# Reading mutations in a minibinder against HUB1

Our target is the ubiquitin-like modifier HUB1, and our starting design is a 74-residue minibinder that the modelling cannot seat on it with any certainty. All structures and binding effects here are computed, and none has been measured.

Target sequence: MKALPPKRPIQYNLIEVEVNDRLGKKVRVKCSPSDTVGDFKKLVAAQIGTDPKKVILKKWYKEYKDHITLDDYEIHNGMNLELYYR

Starting design: PSAADEALERLERESPDDFRMLLEVLREEGPEIVREALRRTISNSARMREIFAELLAVPEPELEAAAARGVRAQ

Computed backbone of the complex, before any changes:
Amino acid sequence: MKALPPKRPIQYNLIEVEVNDRLGKKVRVKCSPSDTVGDFKKLVAAQIGTDPKKVILKKWYKEYKDHITLDDYEIHNGMNLELYYR
Amino acid sequence: PSAADEALERLERESPDDFRMLLEVLREEGPEIVREALRRTISNSARMREIFAELLAVPEPELEAAAARGVRAQ
């Protein structure tokens, strides 16, 4: 059994997360791993010109919940997420 | 090594995130849901669509067996 990891340090670098929609559009959104999914949805919505409340982010069947951070979901630099609309 | 083994190895190499999701969905929901996810998952990468198509061509029992072999080998 592996030892528990040390407490995670504060990340200083932005990451870039790719978001793809069903129409084939691809947007790359700069964000912080410490952002919540809700914060990230606001960044996405601003970039594509939509209401953040309409934005749903998934990977496969997993829907990402607003109050959890990108880092806690293990969303990394270069990761691709699927954009759906409510 | 089967076609299923090769396709899973390609997926793991190209997208560790998609590989983990496949294994998670397979364990939690079963192979039927994995296949539905492969058909519906948005990807604008031709390489990823090719890998997904290869995985969809694998019969469900072979996919489960290959995934189980990969997990145990780790």

Each variant mutates the baseline, meaning the best design so far, and is compared with it. Residues belong to the binder unless marked as the target's.

## 1. Arg40Glu + Thr41Ser + Ser43Pro

For binding, Arg40Glu + Thr41Ser + Ser43Pro is predicted to be highly beneficial. A defined pose appears. Glu40 in helix 3 grazes target Arg22 and Tyr84, while in the following loop Ser41 brushes target Trp60 and Glu82, and Pro43 brushes target Asn20. Such light contacts explain little, although proline may stiffen the loop and glutamate may suit the nearby positive charge. All three mutations enter the baseline.

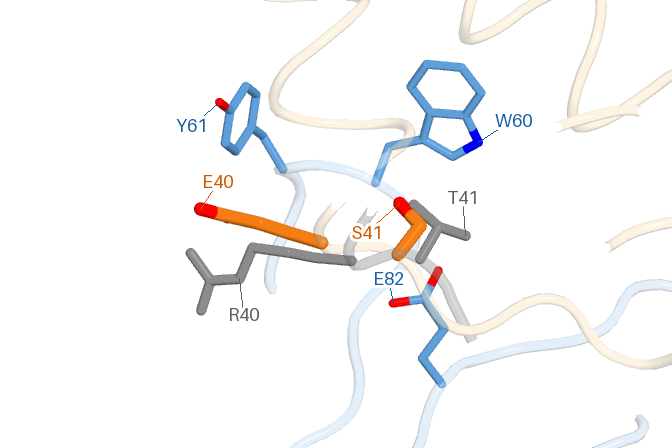
Thr41Ser and Arg40Glu with target Trp60, Tyr61 and Glu82, showing old side chains in gray, new ones in orange and target residues in blue. In every panel, a dashed line is a polar contact in that particular model; a bond that most other predictions lack is treated as absent in the text.

## 2. Ala37Leu + Pro43Ser

The Ala37Leu + Pro43Ser variant should bind far less tightly than the baseline. Ala37 in helix 3 rests against target Trp60 and Tyr61, but the variant has no reliable placement. Leucine may crowd those rings, or losing proline may loosen the loop.

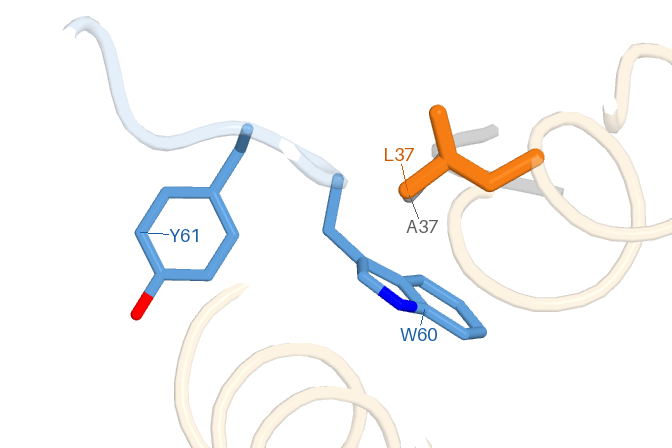
Ala37Leu with target Trp60 and Tyr61.

## 3. Glu36Pro + Glu40Arg

The predicted change in binding for Glu36Pro + Glu40Arg is a large decrease. Arg40 makes a backbone hydrogen bond to target Tyr84 but brings positive charge close to target Lys58. Position 36 has no lasting contact before or after, though proline could distort helix 3. Either mutation might be responsible.

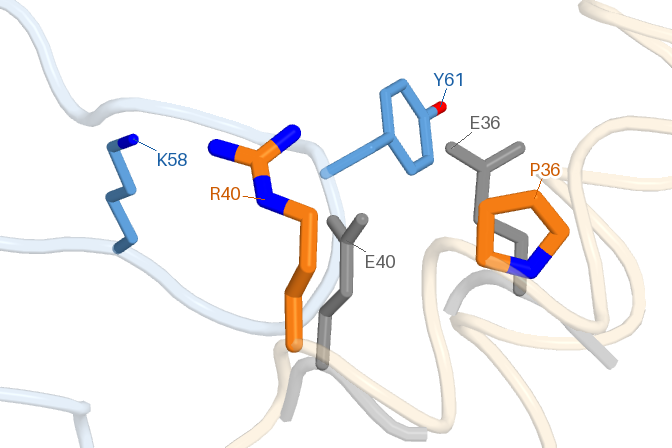
Glu40Arg and Glu36Pro with target Lys58 and Tyr61.

## 4. Glu40Gln

On this prediction, Glu40Gln would make binding essentially no different. Light contact with target Arg22 and Tyr84 gives way to a backbone hydrogen bond with the latter. A negative charge therefore seems unnecessary here. The baseline keeps Glu40.

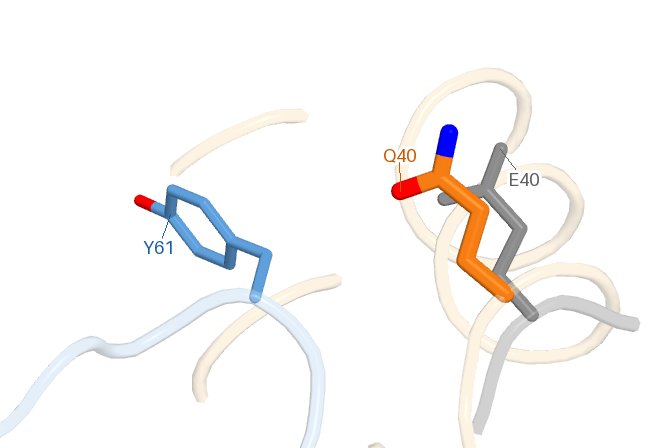
Glu40Gln with target Tyr61.

## 5. Ala37Phe + Glu40Ile

As far as binding goes, Ala37Phe + Glu40Ile is expected to be severely detrimental. The pose becomes uncertain. A second larger residue at position 37 suggests limited room beside target Trp60 and Tyr61, but replacing polar Glu40 with a branched hydrophobe could also hurt.

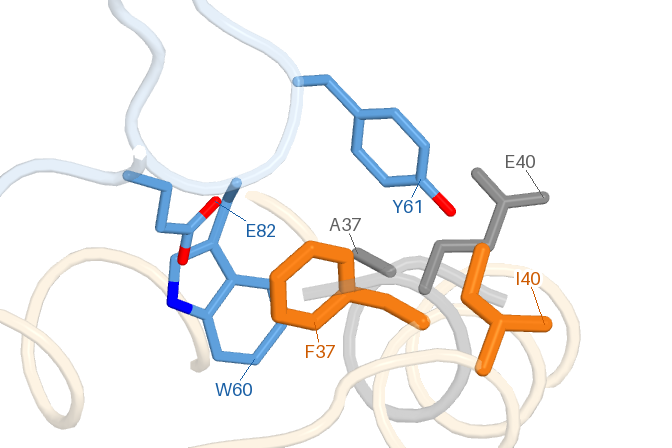
Ala37Phe and Glu40Ile with target Trp60, Tyr61 and Glu82.

## 6. Glu36Asp

The Glu36Asp variant should bind about as well as the baseline. Neither acid holds a steady contact with the target, so shortening the side chain plausibly costs little. Glu40 gains a backbone hydrogen bond to target Arg22, without evident benefit, and the baseline stands.

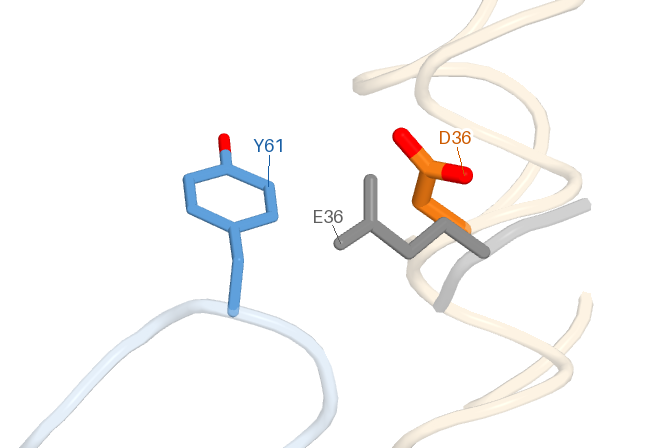
Glu36Asp with target Tyr61.

## 7. Asp18Tyr + Leu22Trp + Leu38Phe

For Asp18Tyr + Leu22Trp + Leu38Phe, the prediction is a steep fall in binding. In the baseline, Asp18 in helix 2 forms a salt bridge with target Lys59 and a hydrogen bond with target Trp60, whose ring both leucines touch. Three aromatics remove that charge pair and probably overfill the space, leaving no settled pose.

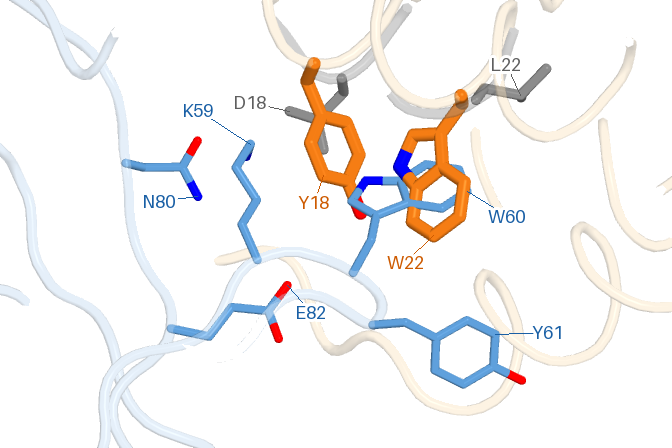
Asp18Tyr and Leu22Trp, laid onto the earlier design's pose, with target Lys59, Trp60, Tyr61, Asn80 and Glu82.

## 8. Val25Leu

Val25Leu is predicted to make binding stronger. Valine in helix 2 only skims target Trp60, whereas the longer leucine also reaches target Tyr61, still lightly. Glu40 now lies against that tyrosine too. The extra carbon seems to improve the fit around the two rings, and Leu25 is carried forward.

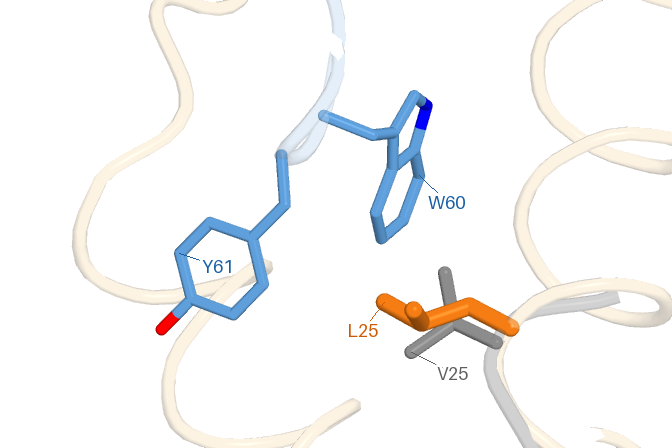
Val25Leu with target Trp60 and Tyr61.

## 9. Leu25Arg + Val34Leu + Ile42Val

Leu25Arg + Val34Leu + Ile42Val is modelled as very harmful to binding. Baseline Ile42, in the loop, makes backbone hydrogen bonds to target Asn20 and Glu82 and nestles against target Asp21, Arg22, Glu82 and Tyr84. The variant trims this side chain while adding charge at 25 and bulk at 34, both at the edge of target Trp60. Any of these could explain why it cannot be placed reliably.

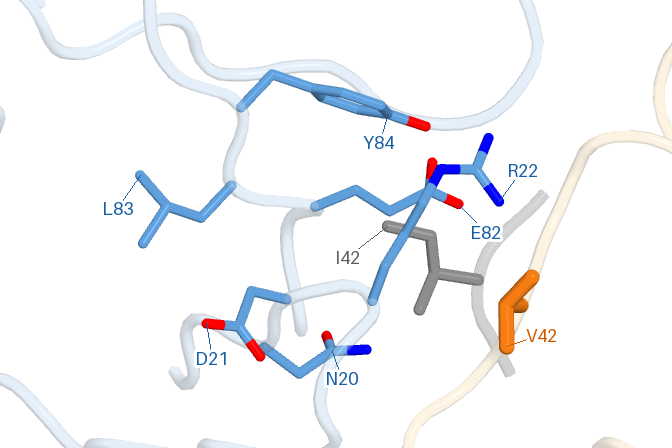
Ile42Val, laid onto the earlier design's pose, with target Asn20, Asp21, Arg22, Glu82, Leu83 and Tyr84.

## 10. Leu22Gln

The Leu22Gln variant should bind much more weakly than the baseline. Leucine in helix 2 presses against target Trp60, and with glutamine the pose is no longer dependable. Since this mutation comes alone and changes size little, we can infer that the position needs a nonpolar surface.

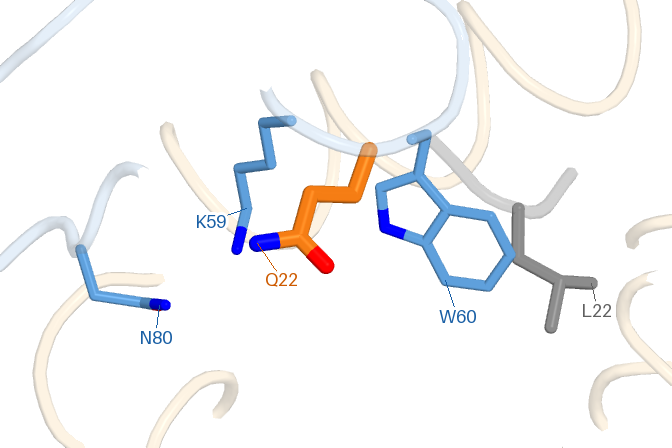
Leu22Gln, laid onto the earlier design's pose, with target Lys59, Trp60 and Asn80.

## 11. Glu36Trp

The computed effect of Glu36Trp is a large decrease in binding. In the current baseline, Glu36 hydrogen-bonds to target Tyr61, while the variant finds no clear placement. Aspartate was tolerated without such a bond, so tryptophan's bulk is the likelier problem.

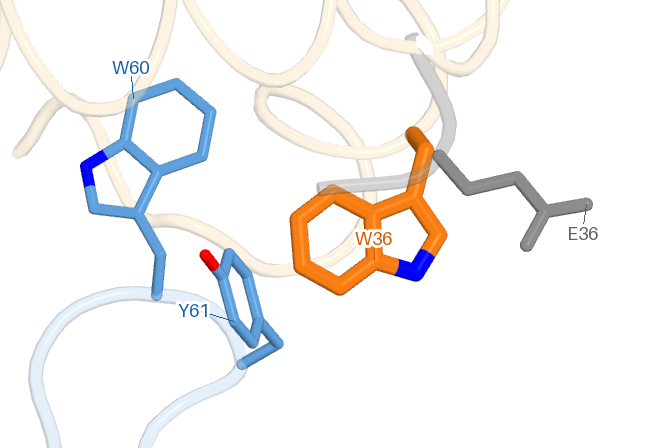
Glu36Trp with target Trp60 and Tyr61.

## 12. Asp18Phe + Ser41Lys + Asn44Leu

On this prediction, Asp18Phe + Ser41Lys + Asn44Leu would make binding far weaker. Baseline Asn44, in the loop, hydrogen-bonds to target Glu18, makes a backbone hydrogen bond to target Lys26 and touches target Asn80. Leucine cannot replace its polar side chain, Phe18 cannot pair with target Lys59, and Lys41 adds length near target Trp60. The pose dissolves, with no single cause identifiable.

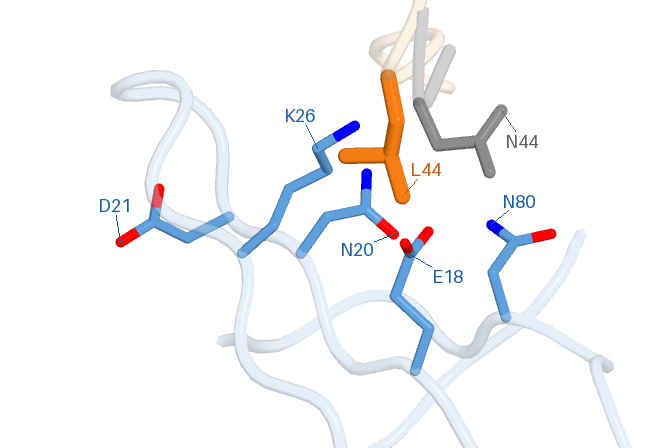
Asn44Leu, laid onto the earlier design's pose, with target Glu18, Asn20, Asp21, Lys26 and Asn80.

## 13. Asp18Leu + Met21Leu + Ile42Val

For binding, Asp18Leu + Met21Leu + Ile42Val is predicted to be strongly detrimental. The salt bridge is again removed and Ile42 shortened, while flexible Met21, which lies against target Lys59 and Trp60, becomes branched. Disturbing both helix 2 and the loop may explain why no convincing pose survives.

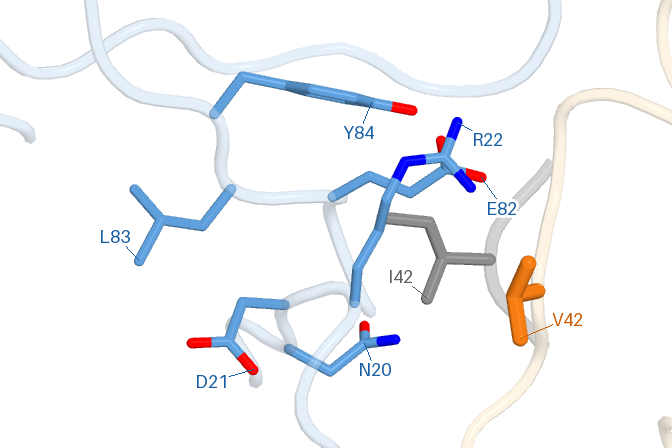
Ile42Val, laid onto the earlier design's pose, with target Asn20, Asp21, Arg22, Glu82, Leu83 and Tyr84.

## 14. Leu26Phe

The Leu26Phe variant should bind more tightly than the baseline. Neither residue at this helix 2 position keeps contact with the target, but Glu40 gains a hydrogen bond to target Tyr61. The effect is presumably indirect, perhaps through the binder's own packing. Phe26 joins the baseline.

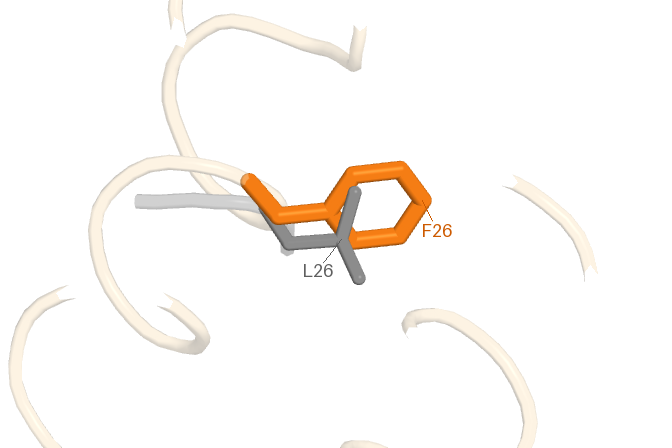
Leu26Phe, with no target residue close enough to be drawn.

## 15. Ile33Val

The prediction for Ile33Val is no appreciable change in binding. Target Tyr61 loses contact with positions 33, 37 and 40 in helix 3. In exchange, it meets Met21 and Leu25 in helix 2 and hydrogen-bonds to Glu24. The trade appears even, and the baseline is unchanged.

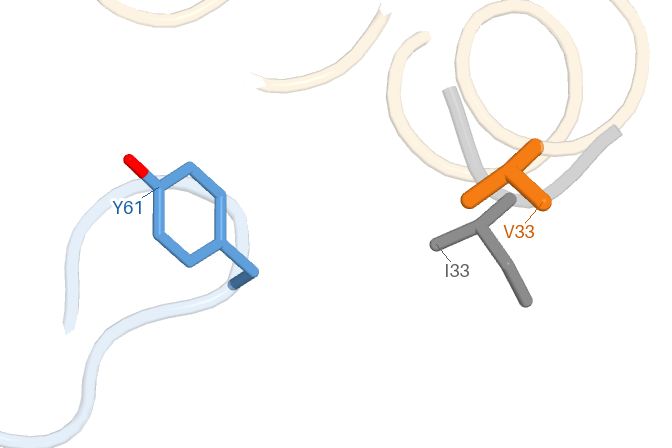
Ile33Val with target Tyr61.

## 16. Ile33Lys + Glu36Ala

Ile33Lys + Glu36Ala is expected to strengthen binding. Both positions give up contact with target Tyr61, as do Ala37 and Glu40. The ring instead lies against Met21 and Glu24, hydrogen-bonding to the latter. A similar shift was neutral with Ile33Val, so it does not fully explain the gain. Alanine may stabilize helix 3, but neither mutation is tested alone. Both are carried forward.

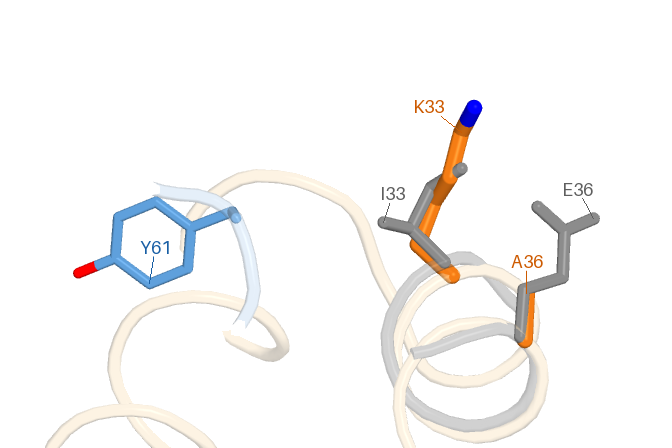
Ile33Lys and Glu36Ala with target Tyr61.

## 17. Ala37Met + Phe52Tyr

Ala37Met + Phe52Tyr is predicted to be highly detrimental to binding. Met37 keeps alanine's contact with target Trp60 and adds target Tyr61. Tyr52 in helix 4 keeps phenylalanine's contact with the same tryptophan and adds a hydrogen bond. However, Met21 loses target Lys62, and Glu24 no longer packs against target Tyr61. The new contacts may come at the cost of crowding.

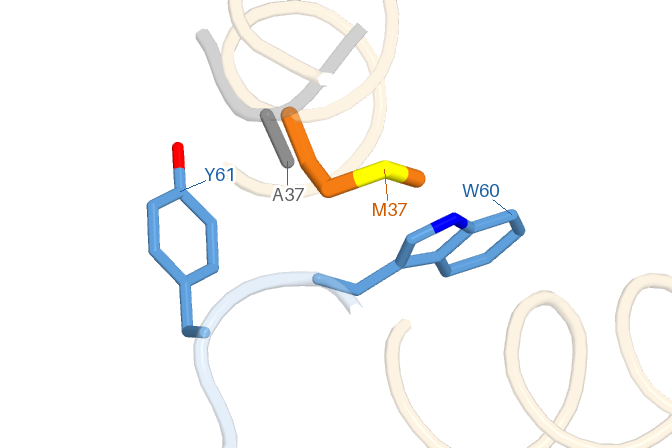
Ala37Met with target Trp60 and Tyr61.

## 18. Leu22Ile + Ile42Val

The Leu22Ile + Ile42Val variant should bind far less tightly than the baseline. Ile22 still touches target Trp60, but Val42 retains only target Arg22 and loses both backbone hydrogen bonds. Met21 and Glu24 also release target Tyr61. A new salt bridge from Arg20 to target Glu74 and closer contact between Ser41 and target Trp60 do not compensate. The loop's losses suggest Ile42Val matters, though Leu22Ile may contribute.

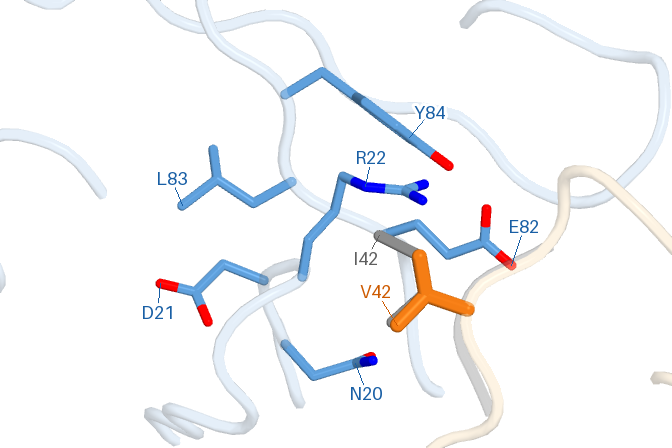
Ile42Val with target Asn20, Asp21, Arg22, Glu82, Leu83 and Tyr84.

## What HUB1 wants from a binder

The best design is variant 16, carrying Val25Leu + Leu26Phe + Ile33Lys + Glu36Ala + Arg40Glu + Thr41Ser + Ser43Pro. It has a confidently modelled interface and is predicted to bind far better than the start.

Final design: PSAADEALERLERESPDDFRMLLELFREEGPEKVRAALRESIPNSARMREIFAELLAVPEPELEAAAARGVRAQ

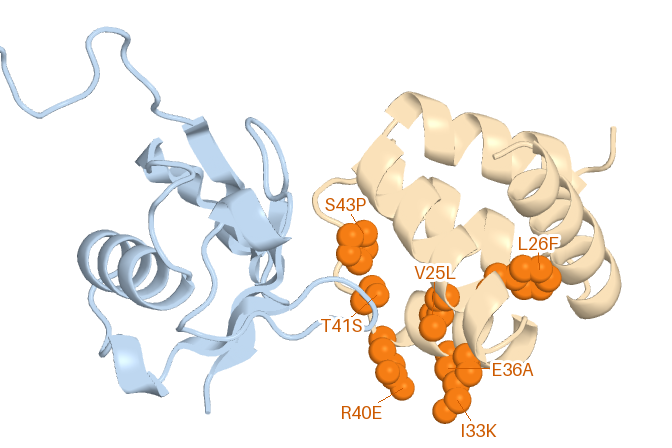
The final complex, with the target in pale blue, the binder in pale orange and side chains that differ from the start as orange spheres.

The predictions favor a close nonpolar fit around target Trp60, supplied by Met21, Leu22, Leu25, Leu38, Phe52 and a small Ala37. Polar partners flank it in helix 2: Asp18 pairs with target Lys59, Glu24 hydrogen-bonds to target Tyr61, and Asp17 to target His76. In the loop, the favored residues are a full-sized isoleucine at 42 and a hydrogen-bonding asparagine at 44, both meeting the target's strands. Position 40 accepts glutamate or glutamine, and phenylalanine at 26 appears to help indirectly.

The clearest things to avoid are polar glutamine at 22 and bulky tryptophan at 36, each tested alone. On evidence from combined mutations only, the predictions also disfavor enlarging Ala37, removing the charge of Asp18, shortening Ile42 and placing arginine at 40.